# Fitting a minibinder to methionine–tRNA ligase

The surface covered by this 77-residue helical minibinder is a patchwork of strands and loops, bearing methionines, leucines, basic side chains and an acidic stretch. It belongs to methionine–tRNA ligase from the Microgenomates group. All structures and binding effects here are computed predictions, not measurements.

Target sequence: MKKDPITFDQFTALDIRVGYIVDCQRVEGSEKLLLSTVDLGADYGTVTILSGIGPWFGPADLKGKKTAFLANLAPRPMMGHISQGMMLLVDAEDDTGKPLIMDLPSDSIPGQILR

Starting binder: GQEEEDERLFQKMKADFIKELRKGYGATEEEIENLLTPENLERMREFLMEHKEKYRNIKDPKKKEELLDRLFRVLFF

Co-folded model of the target and the binder:
Amino acid sequence: MKKDPITFDQFTALDIRVGYIVDCQRVEGSEKLLLSTVDLGADYGTVTILSGIGPWFGPADLKGKKTAFLANLAPRPMMGHISQGMMLLVDAEDDTGKPLIMDLPSDSIPGQILR
Amino acid sequence: GQEEEDERLFQKMKADFIKELRKGYGATEEEIENLLTPENLERMREFLMEHKEKYRNIKDPKKKEELLDRLFRVLFF
């Protein structure tokens, strides 16, 4: 479903940037949540981010990856942790499939802005 | 569509989602209460309207679980 247009100012309010997953673990008591420790560059530093991709991915699949994150999402308490952003994923079209983690160019650097 | 039927379907989806939060995501009752804010309930209604016929007709429990996992990602990720 095509979404309504937004203004340029609405888009520029989003801080979407390169993050490097320094570490990842499963959330205790949860089959579906992974907790990533993510380097978002010098100004944000290292943050924690929850992602509901545990059914398809384990910590070893995430650790060491560089991908895109929404950095300026208001922190949210979730399942005994604080989520300080959001990993951007390619959702499965059919509602039932494995989401995809985007690969970024090898020369990208944590903290670089997506625009 | 009938508003009363849509409300009944929404309450059913909400109940199914709460079960999934508890079972699959490990949420406590307090965490469930804190996650289901008025804003998130509105987003859940929008999700239902987008997927209404699919949700109404799902017979496979695994397919229902996968749809509810997509709802979780829409709300929280």

Each step makes one mutation in the running best, and only improvements are carried forward.

## Around the target's methionine pair and K32

Problem: Say whether A27->Y raises predicted binding.

Solution: It doesn't; it lowers it. A27, in a binder loop, rests against target M79. With tyrosine, the binder cannot be placed reliably, so no contacts explain the loss. Alanine stays.

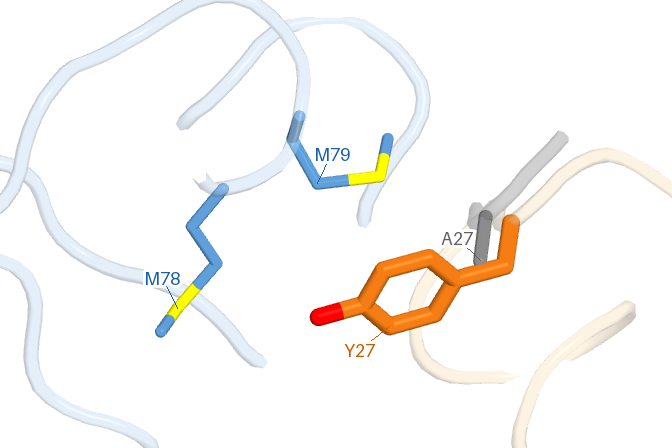
A27->Y beside target M78 and M79, with the old side chain gray, the new one orange and target residues blue. In every panel, a dashed line is a polar contact in that particular model; a bond that most other predictions lack is treated as absent in the text.

Problem: What's the verdict on E20->V?

Solution: Neutral. Predicted binding is about the same, and E20 stays. This glutamate in the binder's first helix forms a salt bridge with target K32. Valine packs against that lysine instead, which may compensate.

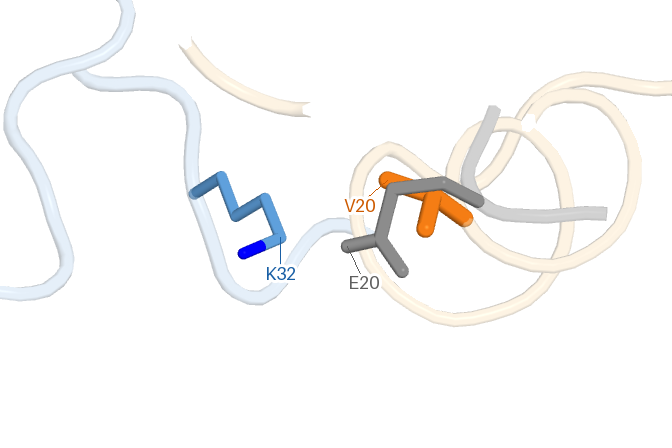
E20->V beside target K32.

Problem: I'd welcome your opinion on whether E31->D pushes the computed affinity up or down.

Solution: Up, by a lot, and D31 joins the running best. In the binder's second helix, glutamate touches target M79 and hydrogen-bonds to the backbone of G80. Aspartate touches M78 and bonds to the backbone of M79. It carries the same charge on a shorter arm, which seems to suit this backbone. Elsewhere, binder K54 and R70 gain salt bridges with target D94.

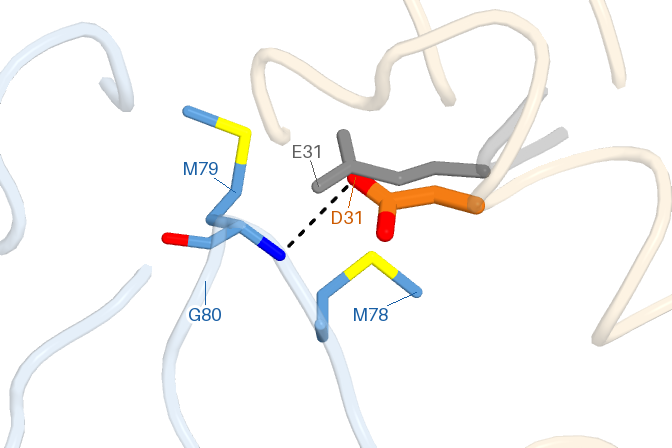
E31->D with target M78, M79 and G80.

## The binder's tail, first loop and fourth helix

Problem: Would F77->Q make the binder better?

Solution: Probably, yes: predicted binding improves, and Q77 is kept. At the binder's C-terminus, phenylalanine lies against target L73 and M86. Glutamine lies against S51 and M86 and hydrogen-bonds to the backbone of M87, while its own backbone pairs with target G52. An amide can satisfy polar groups that a phenyl ring cannot, which may explain the gain, although the pose also shifts and the bridges to target D94 disappear.

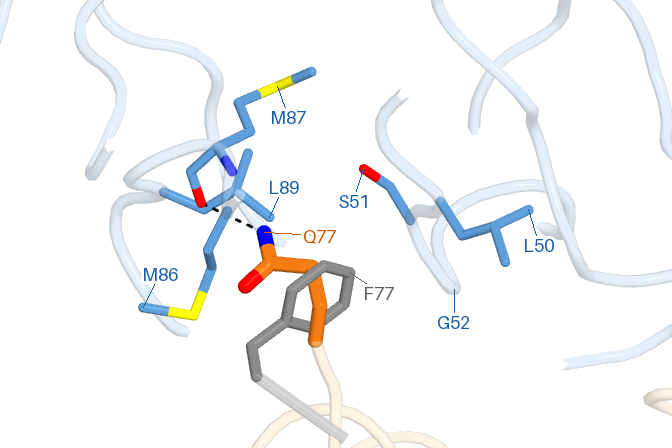
F77->Q near target S51, G52, M86 and M87, with the old binder laid onto the new pose.

Problem: Say whether G26->H raises modelled binding.

Solution: It doesn't; binding is predicted to fall, so G26 stays. This loop glycine only grazes target G29, S30 and M79. Histidine settles against G29, but nearby binder G24 loses its backbone hydrogen bonds to target E31 and K32. Glycine's flexibility may permit the turn that aligns those bonds.

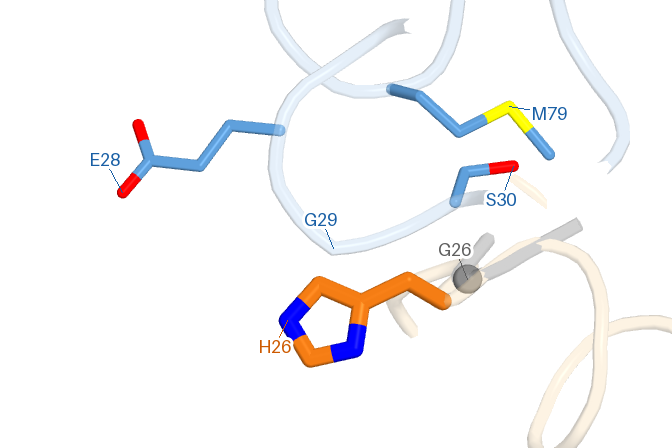
G26->H with target E28, G29, S30 and M79.

Problem: What's the verdict on L75->E?

Solution: Unfavourable, with weaker predicted binding. L75, in the binder's fourth helix, hardly reaches target R76, and glutamate makes no lasting contact, so direct interactions explain little. Packing shifts elsewhere, with binder F76 leaving target L50. Leucine, which stays, may help hold the binder in shape.

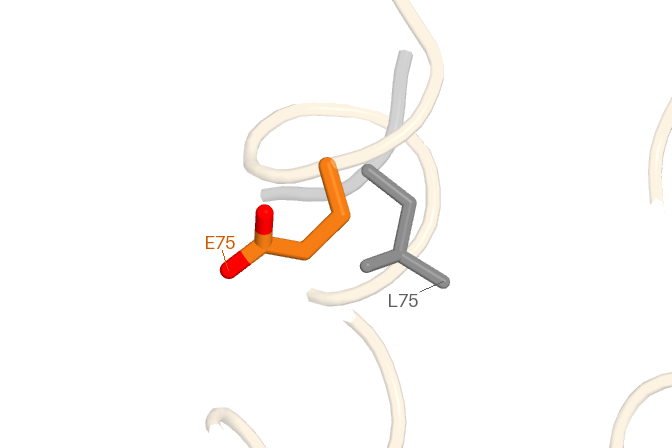
L75->E, with no target residue near enough to draw.

Problem: In your opinion, does F72->I push the expected affinity up or down?

Solution: Down. From the fourth helix, binder F72 contacts target L33, G52 and M78, whereas isoleucine only brushes G52. Binder Q77 also loses its backbone bond to G52. The shorter, branched side chain apparently cannot span this patch, and F72 remains.

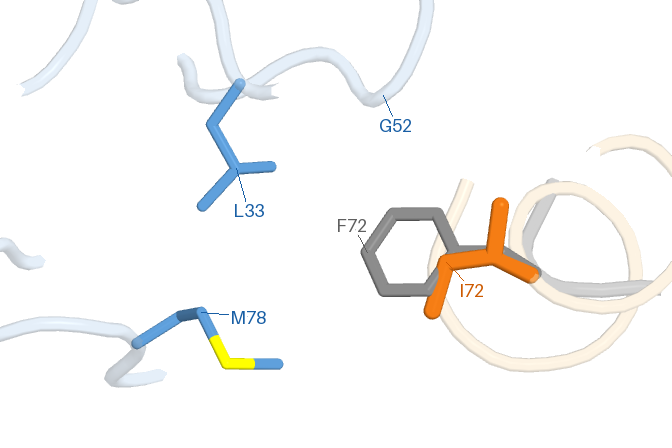
F72->I among target L33, G52 and M78.

Problem: Would R70->S make the binder better?

Solution: Probably not; predicted binding looks unchanged, and R70 stays. This fourth-helix arginine hydrogen-bonds to the backbone of target A92. Serine touches target D95 and bonds to its backbone, so one hold on the acidic loop seems to replace another.

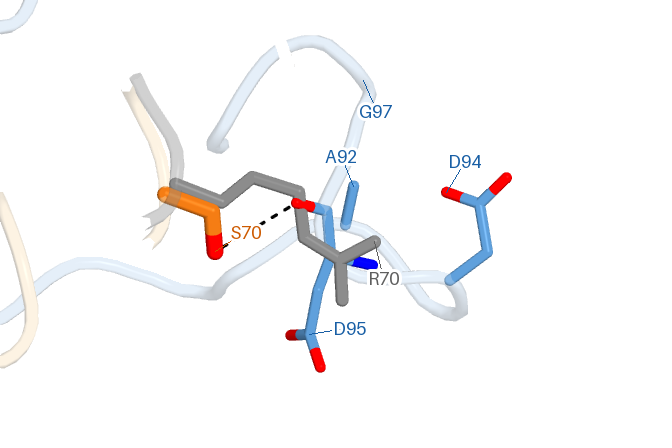
R70->S with target A92, D94, D95 and G97.

## The binder's first two helices and their connecting loop

Problem: Say whether L35->K raises predicted binding.

Solution: It doesn't; it lowers it sharply. L35, in the binder's second helix, has only marginal contact with target M78. Lysine packs against M78 and bonds to the backbone of target P77, but binder D31 loses its M78 contact and its bond to the M79 backbone. The new contacts may displace more valuable ones, or the charge may unsettle the binder's own packing. L35 stays.

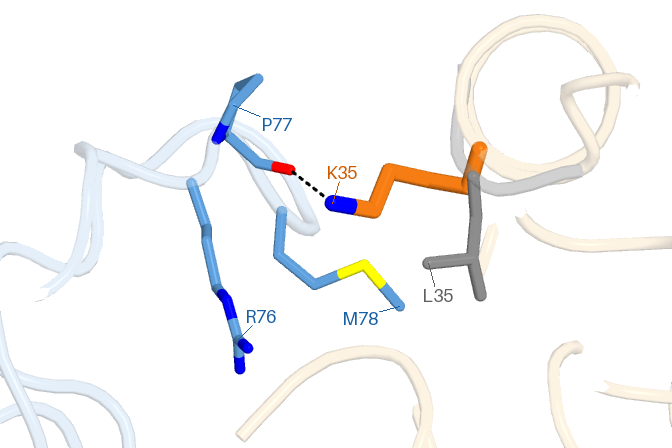
L35->K near target R76, P77 and M78, with the old binder laid onto the new pose.

Problem: What's the verdict on E20->I?

Solution: Unfavourable: modelled binding weakens, and E20 stays. The salt bridge to target K32 gives way to a glancing touch, and binder Q77 loses its backbone bond to target G52. Valine is tolerated here, so losing the charge cannot be the whole reason. Isoleucine may simply lack valine's compensating packing.

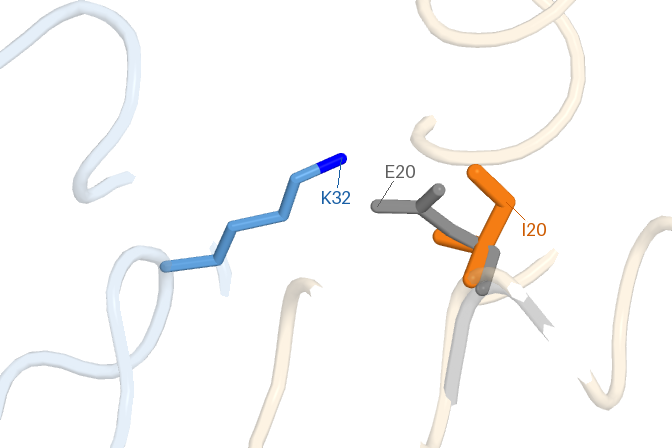
E20->I beside target K32.

Problem: I'd welcome your view on whether A27->L moves the predicted affinity up or down.

Solution: Up, and L27 enters the running best. By now alanine only skims target M78 and M79, while leucine packs against both. Flexible, nonpolar methionines make good partners for an aliphatic side chain. Given tyrosine's result, the benefit probably depends on fit as well as bulk.

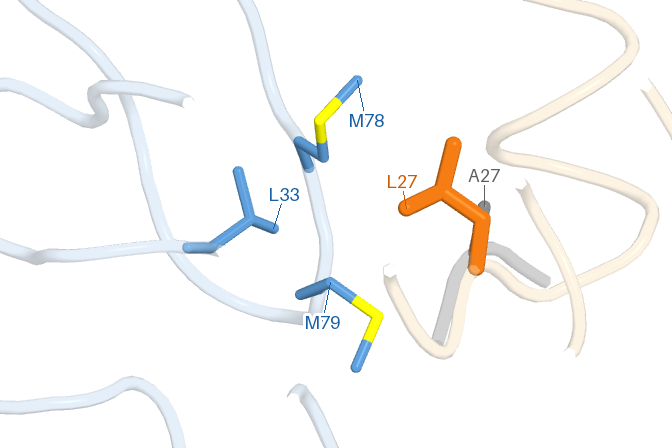
A27->L with target L33, M78 and M79.

## Backbone pairings along the target's loops

Problem: Would Q77->I make the binder better?

Solution: Probably not; the prediction looks worse, so Q77 stays. Glutamine hydrogen-bonds to target S51 and the M87 backbone, and pairs backbone to backbone with G52. Isoleucine still touches target M86 and gains a backbone bond to R76, but loses glutamine's bonds. Like phenylalanine, it has no polar side-chain atoms, which this site appears to reward.

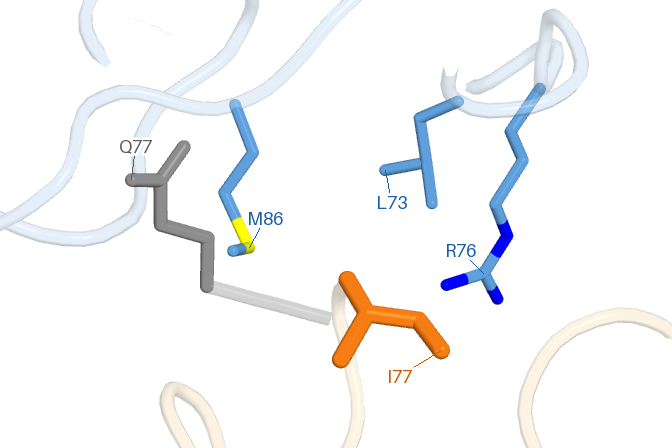
Q77->I near target L73, R76 and M86, with the old binder laid onto the new pose.

Problem: Say whether G24->D raises computed binding.

Solution: It doesn't; predicted binding is flat, and G24 stays. This first-helix glycine pairs with the backbone of target E31 and K32. Aspartate keeps the E31 bond and trades the K32 bond for packing and a salt bridge, but brings its negative charge close to that of E31. The gains and costs plausibly cancel.

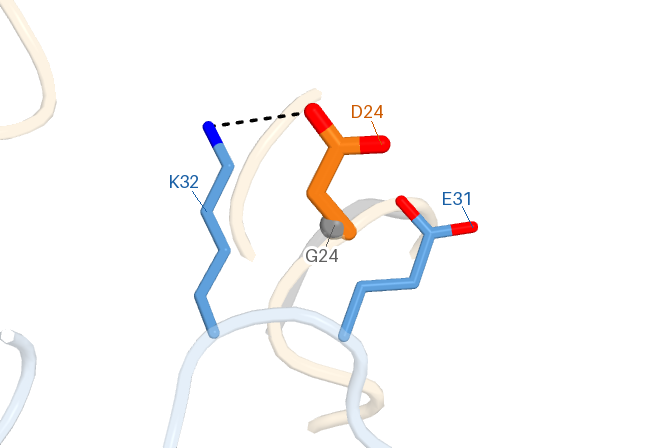
G24->D beside target E31 and K32.

## Across the target from M78 to W56

Problem: What's the verdict on F72->L?

Solution: Unfavourable, with far weaker predicted binding. Phenylalanine's contacts with target L33, G52 and M78 vanish, and leucine finds no stable replacement. Together with the isoleucine result, this suggests that hydrophobicity is not enough without the ring's reach and flat face. F72 stays.

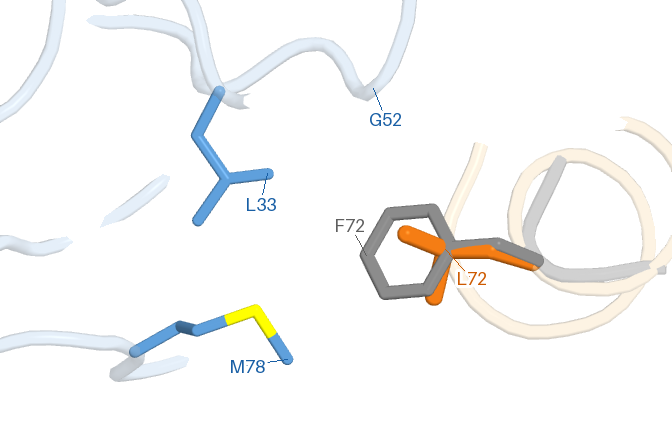
F72->L among target L33, G52 and M78.

Problem: Which way do you think D31->E pushes the modelled affinity, up or down?

Solution: Down, so D31 stays. Glutamate keeps the hydrogen bond to the backbone of target M79 but loses the packing against M78. This reversal supports the earlier inference that length matters here, now with binder L27 and Q77 present.

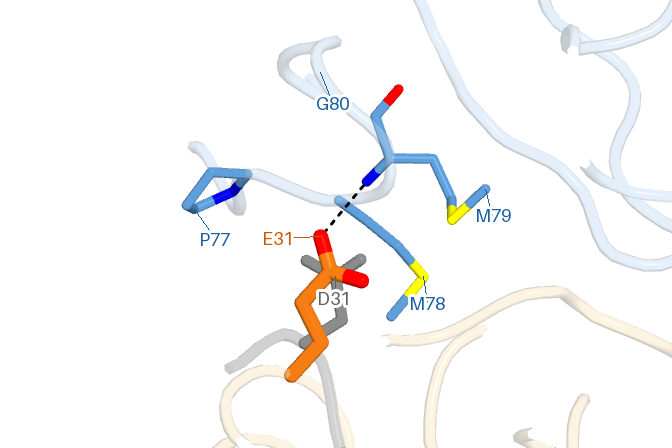
D31->E with target P77, M78, M79 and G80.

Problem: Would D69->K make the binder better?

Solution: Probably not; predicted binding looks worse, and D69 stays. This fourth-helix aspartate touches target W56 and forms a salt bridge with K32. Lysine lies against target P55 and W56 without that bridge, and binder G24 loses its backbone bonds to target E31 and K32. A positive charge near K32 may disturb that loop's fit.

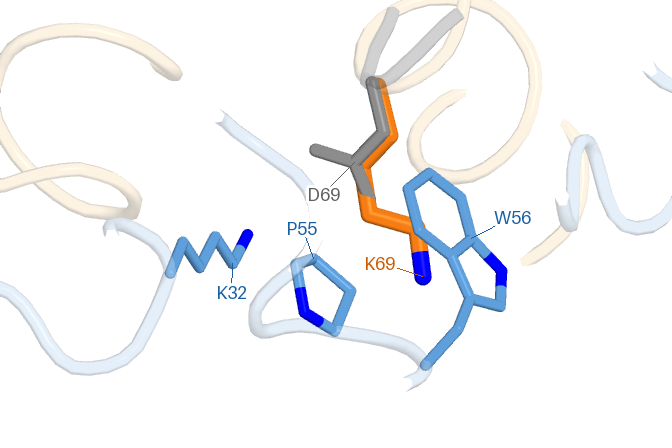
D69->K with target K32, P55 and W56.

## The whole interface

The best design carries E31->D, F77->Q and A27->L, and is predicted to bind far better than the start.

Final binder: GQEEEDERLFQKMKADFIKELRKGYGLTEEDIENLLTPENLERMREFLMEHKEKYRNIKDPKKKEELLDRLFRVLFQ

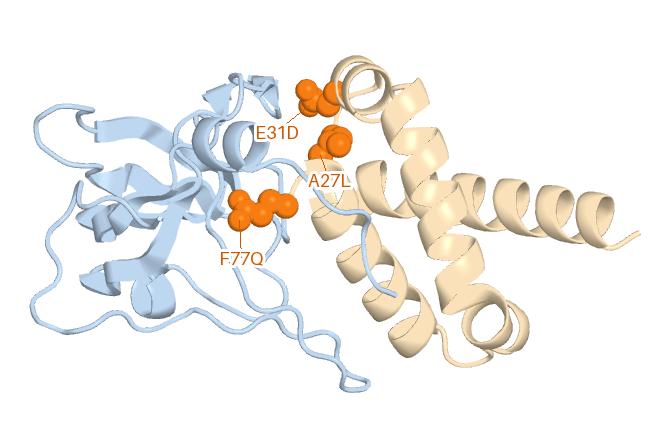
The final complex, with the target pale blue, the binder pale orange and side chains that differ from the start as orange spheres.

The predictions favor a binder that fits closely around target M78 and M79, with leucine at position 27, a short aspartate at 31, and a phenylalanine at 72 that also reaches target L33 and G52. At binder position 77 they favor glutamine, whose polar groups engage target S51 and the nearby backbone. Around target K32, they favor an acidic residue at binder position 69 and glycine at 26, which seems to preserve the neighbouring backbone pairing. The binder tolerates valine at 20, aspartate at 24 and serine at 70, with no predicted gain.

The predictions argue against replacing the binder's F72 ring with leucine or isoleucine, making 77 hydrophobic, or lengthening 31. They also disfavor tyrosine at 27, histidine at 26, isoleucine at 20, lysine at 35 or 69, and glutamate at 75. Binder L35 and L75 hardly meet the target, yet the predictions favor keeping both.